# Designing a nanobody against the protease Prp

The target, ribosomal processing cysteine protease Prp: MINVEITERSIRLSGHACRKASDGIDRACAAVSALTCSLINSLQDLTHDRVQAMAESGMTVIRWENLSDGGKLLVDSWFLGLTDVNREYNCIEFQK

The starting nanobody, numbered sequentially along its chain: QVQLVETGGGLVQPGGSLRLSCTASGFTFRLYYMRWVRQAPGKGLEWLSGIDAFGSDTTYADSVKGRFTISRDNAKNTLYLQMNSLQPDDTAVYFCAAGFPLFLIGADDLDSLDYWGQGTQVTVSS

Predicted structure:
Amino acid sequence: MINVEITERSIRLSGHACRKASDGIDRACAAVSALTCSLINSLQDLTHDRVQAMAESGMTVIRWENLSDGGKLLVDSWFLGLTDVNREYNCIEFQK
Amino acid sequence: QVQLVETGGGLVQPGGSLRLSCTASGFTFRLYYMRWVRQAPGKGLEWLSGIDAFGSDTTYADSVKGRFTISRDNAKNTLYLQMNSLQPDDTAVYFCAAGFPLFLIGADDLDSLDYWGQGTQVTVSS
Repeated sequence: MINVEITERSIRLSGHACRKASDGIDRACAAVSALTCSLINSLQDLTHDRVQAMAESGMTVIRWENLSDGGKLLVDSWFLGLTDVNREYNCIEFQK
Repeated sequence: QVQLVETGGGLVQPGGSLRLSCTASGFTFRLYYMRWVRQAPGKGLEWLSGIDAFGSDTTYADSVKGRFTISRDNAKNTLYLQMNSLQPDDTAVYFCAAGFPLFLIGADDLDSLDYWGQGTQVTVSS
């Protein structure tokens, strides 16, 4: 399971999807990682929001003080993408 | 199985106050921005107020700004509307509605609402 905690000022992902196919590839983990990297890059390079991002094995943290309207839209788009992945793989738990 | 249930409506005299509640079940309430909407007799739907999923950003229609206050308690899965200085023109059926995604982008766009309550009647008369 990937645990996702979303607050007004942060996103935290921890854990692993544990959805390896018979070929050994965990496509759910790959999809979540791609969406999350795209979010970080888009916040920095497209909307120029000030974010602090850290990624380690099994943990990604994104923090900000404020988001532009564009940054908020990007976070909403990322969230919708995660719900799409979760509909297919049932691998994400959204924390309180 | 999604359910939004409004309570707290009723009859009140002009200048009075009411507090509406909307209790949610069947979905993850804390991930949804929420709105209050009303429909006066013989009129269309009027957006009143919205609140983001976190309770940190709120918006109001000019017609209610300063008189109405939206709030939420995510631990109780409940949305609130405190209505003060009520006037006869505030007479309507009041609905809560859930939107998706998290933030209040396009808060006054009624076409984006996914779930609606059944409504509660508010009547302001002498």

All structures and outcomes described here were predicted by computation at the binding interface, and none was measured.

## CDR3 beside target D76

The first variant carried P101G in the binder's CDR3. The starting design could not be placed reliably on the target, so no contacts could be assigned to the proline. In the predictions, P101G appeared highly beneficial to binding, and this variant became the working design.

G101 only grazed target D76, so the gain probably came from the shape of the loop. Proline restricts the backbone and takes up room beside it, whereas glycine may have let CDR3 settle against the target's helix.

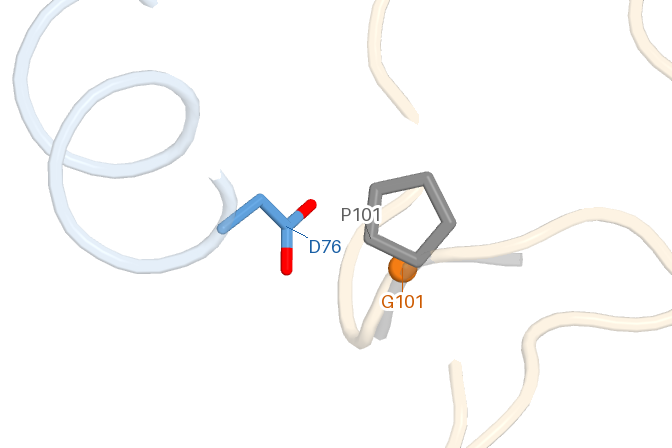
P101G near target D76, with the old side chain in gray, the new residue in orange and target residues in blue. These views use one predicted model apiece and draw its polar contacts as dashes; only those that persist from model to model count as bonds in the text.

## CDR2 against target I6, T7 and E8

Binder F54, in CDR2, rested on target I6 and T7 in a strand and on E8 in the adjoining loop. Grafting F54R onto the working design greatly loosened its predicted grip on the target.

The arginine hydrogen-bonded to the backbone of target I6 but did not reproduce the ring's packing. Binder L31 also lost target F94, binder F100 lost target T83, and binder D57 lost its salt bridge to target K72. The ring may therefore have helped to seat the whole nanobody.

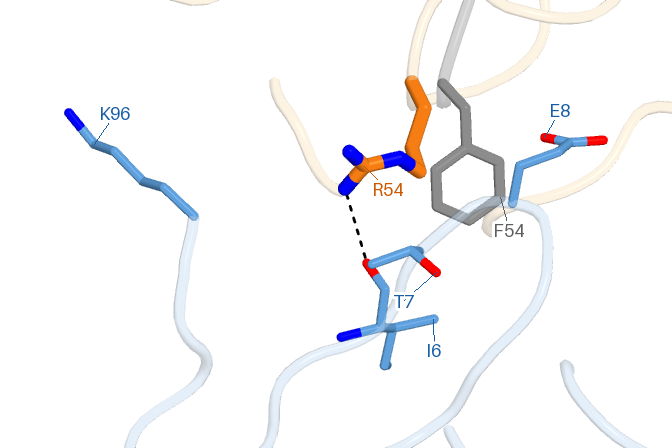
F54R with target I6, T7, E8 and K96.

F54K replaced the same ring, lying across target I6, T7 and E8, with lysine. This mutant was expected to bind far less avidly than the working design. It yielded no dependable model of the complex, so its contacts could not be read. A flexible, charged chain was presumably a poor substitute for a flat nonpolar surface.

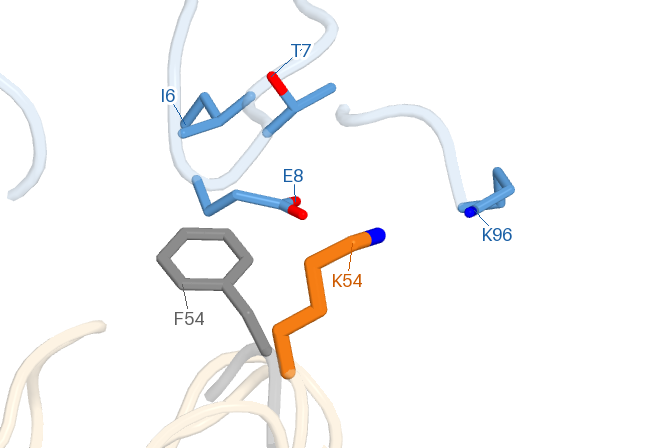
F54K with target I6, T7, E8 and K96.

F54W put a larger aromatic group in place of the phenylalanine covering target I6, T7 and E8. The mutation appeared inconsequential for predicted binding, and F54 was retained. Tryptophan lay against the same target residues, which suggested that an aromatic face suited this patch and that extra ring area added little.

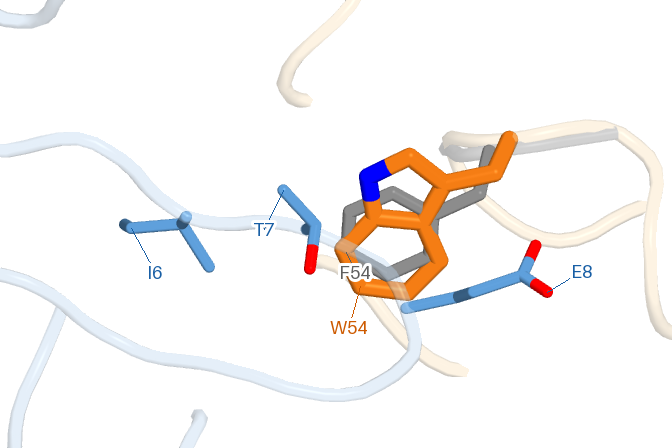
F54W with target I6, T7 and E8.

## The surface around target F79

Binder F100, in CDR3, sat against F79, L80 and T83 on the target's helix. Introducing F100L left the modelled grip essentially unchanged, and the working design kept its phenylalanine. Leucine reached the same target residues, although binder I105 lost contact with target K72. A nonpolar side chain of suitable reach seemed sufficient here, even without a ring.

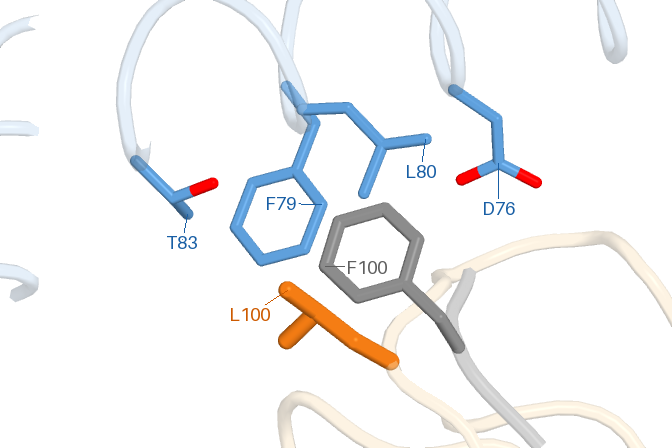
F100L with target D76, F79, L80 and T83.

In the binder's CDR1, L31V shortened a leucine that touched target F79 and F94. The mutant was predicted to bind less avidly than the working design. Valine stayed on target F79 but no longer reached F94, and binder R30 came away from target K96. Its shorter, β-branched side chain may have given up contact along this edge while offering nothing in return.

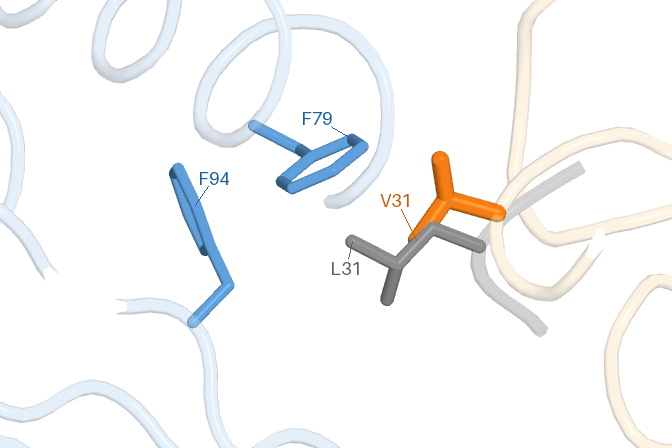
L31V with target F79 and F94.

Binder L102, in CDR3, nestled against target I6 and F79 while its backbone hydrogen-bonded to target D76. L102K appeared severely detrimental to computed binding. No reliable placement on the target emerged for this variant. A likely reason was that lysine brought a charge between nonpolar side chains, where shedding its surrounding water would be costly.

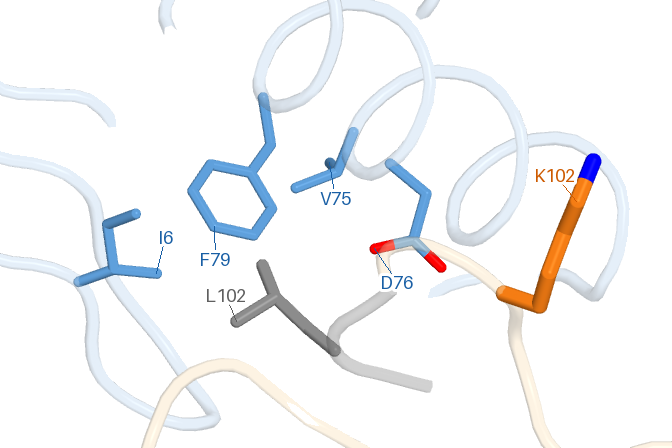
L102K laid onto the earlier design's pose, with target I6, V75, D76 and F79.

## The helix around target K72

Binder F103, also in CDR3, lay against target K72 and V75 and made a backbone hydrogen bond to target D76. Grafting F103W onto the working design loosened its predicted grip.

Tryptophan preserved those interactions and also reached target L67, but binder F54 lost its contact with target I6. The bulkier ring may have gained its new contact by disturbing the neighboring part of the interface.

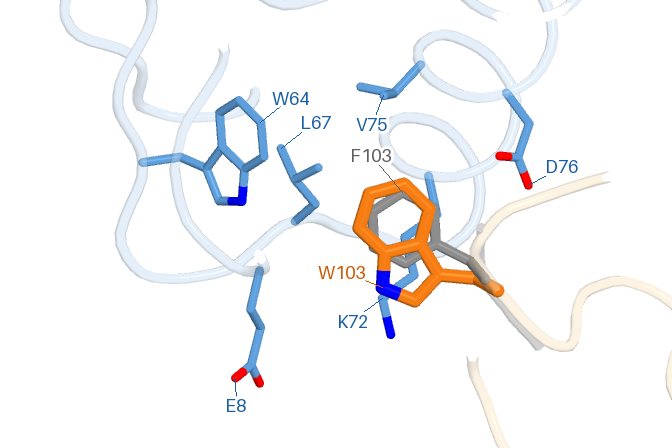
F103W with target E8, W64, L67, K72, V75 and D76.

D57F changed the binder's CDR2 aspartate, which formed a salt bridge with target K72, to phenylalanine. The mutant was expected to bind less avidly than the working design. The ring found no consistent partner on the target, so the simplest explanation was that a useful charge pair had been removed with no packing to replace it.

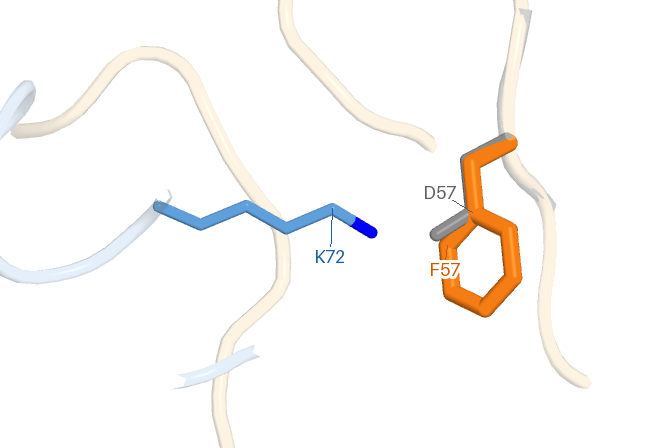
D57F with target K72.

## CDR1 and CDR3 around target F79

L31D placed an acidic residue where binder L31 contacted target F79 and F94. The mutation appeared beneficial to predicted binding, and the working design became L31D/P101G.

Aspartate remained against target F79 but not F94. Elsewhere, binder I105 gained contact with target D69, while binder F100 lost target T83 and binder F103 lost its backbone hydrogen bond to target D76. These contacts did not clearly explain the gain. Since valine and aspartate both gave up target F94 with opposite outcomes, the negative charge may have made the difference, perhaps through attraction to nearby target K96.

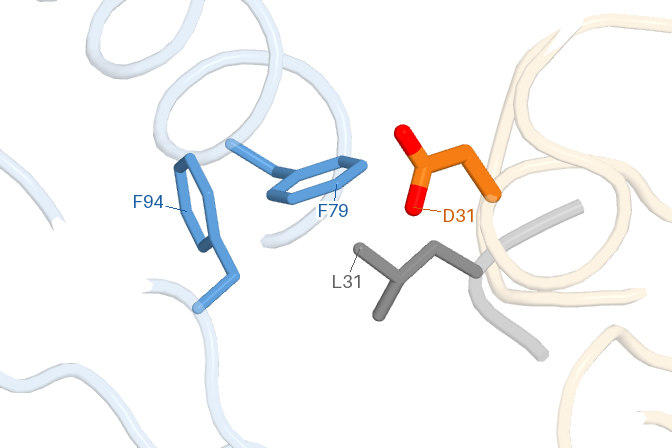
L31D with target F79 and F94.

In the new working design, binder F100 leaned on target F79 and L80. Introducing F100S weakened the modelled hold on the target. Serine made no lasting contact there, probably because it was too short and too polar to cover the nonpolar face of the helix.

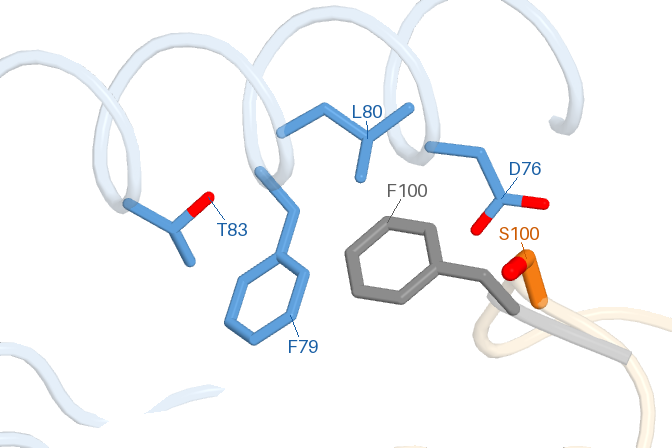
F100S with target D76, F79, L80 and T83.

F100T exchanged the same ring on target F79 and L80 for threonine. This mutant was predicted to bind far less avidly than the working design. Threonine merely brushed target L80 and did not reach F79. The contacts did not explain why it fared worse than serine, although branching close to the backbone may have been awkward for the loop.

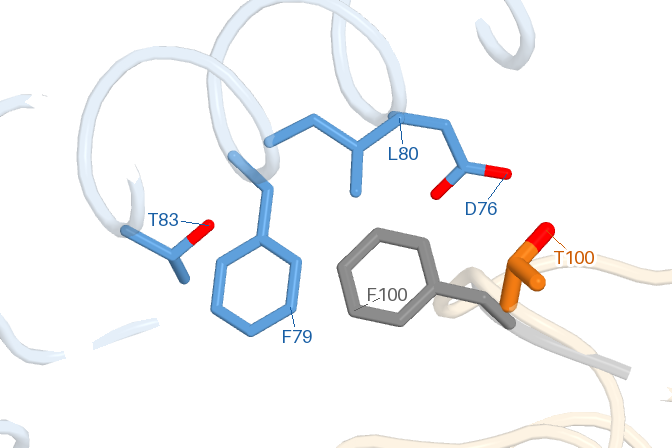
F100T with target D76, F79, L80 and T83.

F100I substituted isoleucine for the phenylalanine on target F79 and L80. In the predictions it appeared detrimental to binding, and F100 stayed. Isoleucine held target L80 but lost F79. Its isomer leucine had reached both without penalty, albeit in the earlier working design, which suggested that shape mattered here as well as nonpolar character.

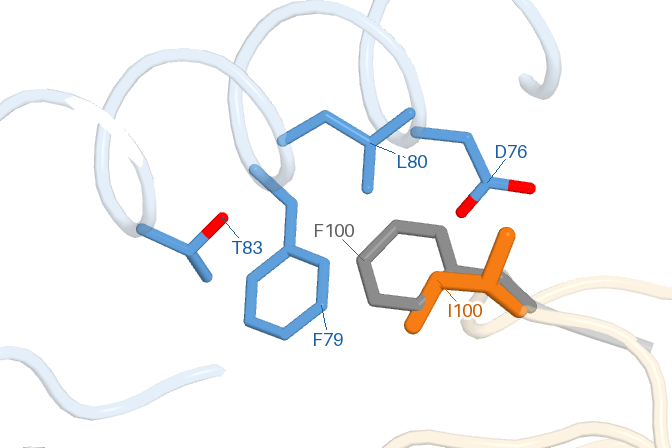
F100I with target D76, F79, L80 and T83.

## CDR2 at the target's strand

F54K was next made in the L31D/P101G background, where binder F54 still covered target I6, T7 and E8. The mutation greatly loosened the working design's predicted grip.

This time the contacts could be read. Lysine hydrogen-bonded to the backbone of target I6, and binder S56 gained a hydrogen bond to target E8, but the salt bridge between binder D57 and target K72 disappeared. As with arginine, new polar contacts apparently could not make up for the lost ring and charge pair.

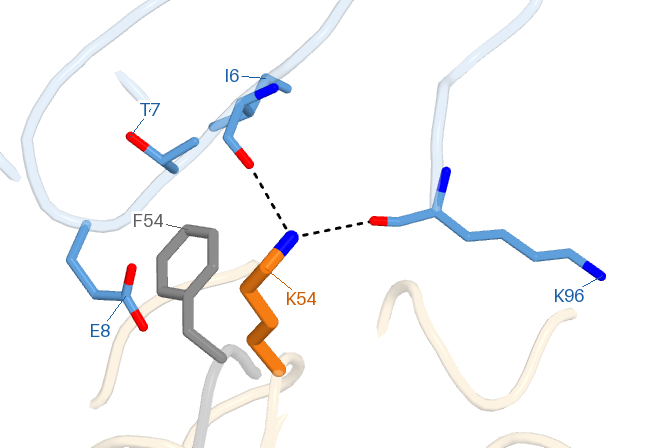
F54K with target I6, T7, E8 and K96.

## CDR3 over target D76 and F79

G101V added a side chain to the binder's glycine, which made only glancing contact with target D76. The mutant was expected to bind much less avidly than the working design.

Valine pressed against target D76, F79 and L80. Binder Y32 gained contact with target F79, and binder F103 gained both packing and a backbone hydrogen bond with target D76. However, binder F100 lost target F79. Despite the added contacts, valine probably crowded or constrained the loop, as proline may have done in the starting design.

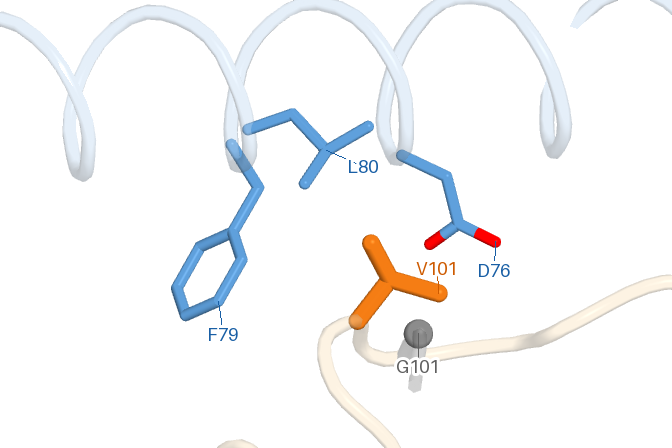
G101V with target D76, F79 and L80.

L102F enlarged the binder leucine that touched target I6 and F79 and bonded through its backbone to target D76. It appeared inconsequential for computed binding, and L102 was kept. Phenylalanine preserved all of these interactions, although binder D57 lost its salt bridge to target K72. The site seemed able to accept a larger nonpolar group, with no net benefit.

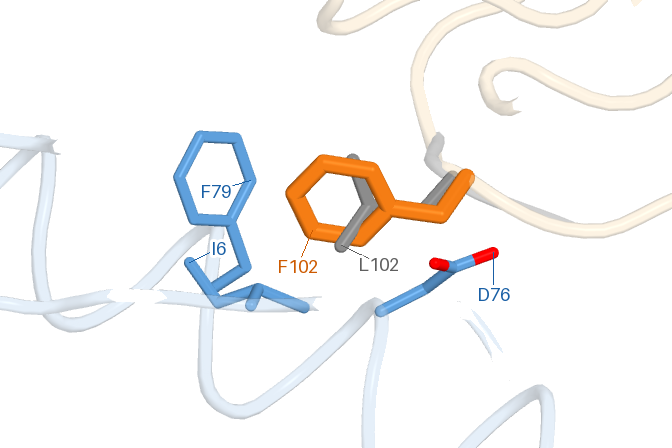
L102F with target I6, D76 and F79.

L102P put proline in place of that leucine, with its packing on target I6 and F79 and its backbone bond to target D76. Grafting it onto the working design sharply loosened the predicted grip.

Proline retained only target F79, and binder F100 lost its own contact with that residue. Binder Y32 gained target F79, binder S56 hydrogen-bonded to target E8, and the backbone of binder F103 bonded to target D76. These gains evidently did not compensate. Proline has no backbone NH to donate and little reach, which probably accounted for its loss of target D76 and I6.

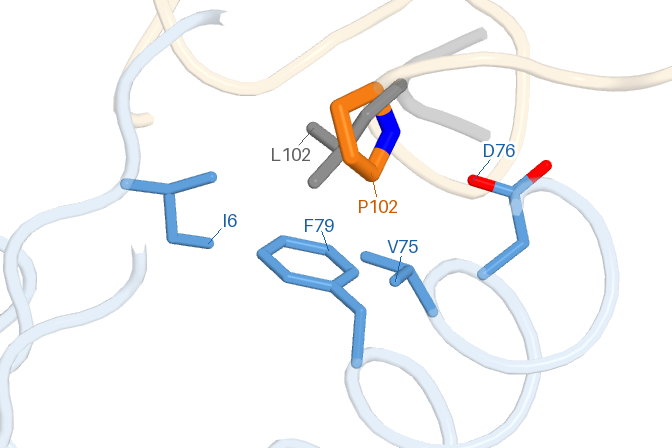
L102P with target I6, V75, D76 and F79.

## The region around target K96

R30D reversed the charge of a binder CDR1 residue that lay against target K96. The mutant was predicted to bind more avidly, and the working design became R30D/L31D/P101G.

D30 kept the contact with target K96 and added a salt bridge to it. Binder D31 now formed a salt bridge with the same lysine, and binder L102 also touched it. Replacing a like-charged neighbor with an oppositely charged one probably removed repulsion and drew the lysine into the interface.

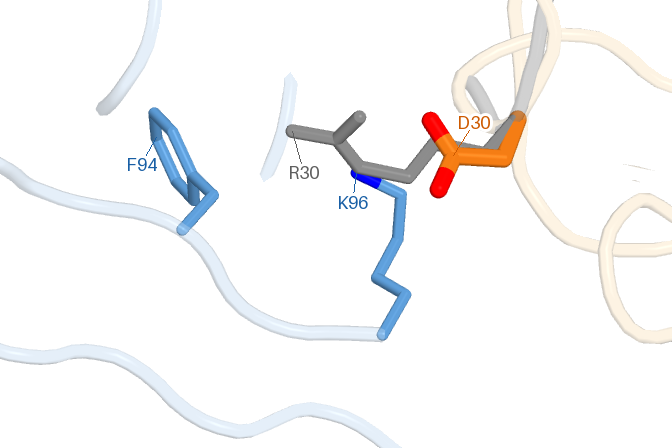
R30D with target F94 and K96.

Binder L102 now contacted target I6, F79 and K96, with its backbone still bonded to target D76. L102Y appeared detrimental to predicted binding and was not carried forward.

Tyrosine kept target I6, F79 and D76 but lost K96. Binder D30 also lost its salt bridge to that lysine, although binder F103 regained its backbone bond to target D76. Phenylalanine had been tolerated before R30D, so the penalty may have come from the added hydroxyl, or from a large ring disturbing the new charge pair.

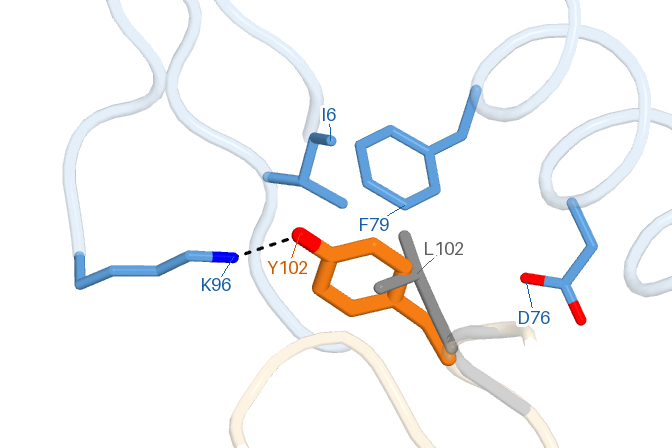
L102Y with target I6, D76, F79 and K96.

## The interface as a whole

The best design overall carried R30D/L31D/P101G. It was predicted to bind far better than the starting nanobody, and its interface was modelled with confidence.

Its sequence was: QVQLVETGGGLVQPGGSLRLSCTASGFTFDDYYMRWVRQAPGKGLEWLSGIDAFGSDTTYADSVKGRFTISRDNAKNTLYLQMNSLQPDDTAVYFCAAGFGLFLIGADDLDSLDYWGQGTQVTVSS

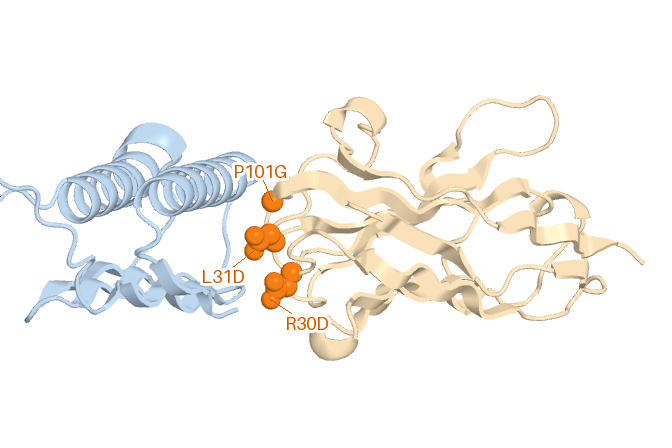
The whole final complex, with the target in pale blue, the binder in pale orange and the R30D/L31D/P101G changes as orange spheres.

The predictions favored a binder that covered the target's helix and neighboring strand with nonpolar side chains. Binder position 54 did best with phenylalanine or tryptophan over target I6, T7 and E8. Leucine or phenylalanine suited binder position 100, against target F79 and L80, and position 102, against target I6 and F79 with a backbone hydrogen bond to D76. Between them, glycine was strongly preferred at 101. Binder F103 covered target K72 and V75, while binder I105, which was never varied, lay on target D69, K72 and L73.

Around this core, the predictions favored acidic residues facing the target's lysines: binder D57 for target K72, and binder D30 and D31 for target K96. On the binder they disfavored positive charge at 54, valine at 31, phenylalanine at 57, and small polar or β-branched residues at 100. They also disfavored proline or valine at 101, lysine, proline or tyrosine at 102, and tryptophan at 103. Extra contacts alone did not ensure better predicted binding, especially when they came at the expense of the nonpolar core or its flanking salt bridges.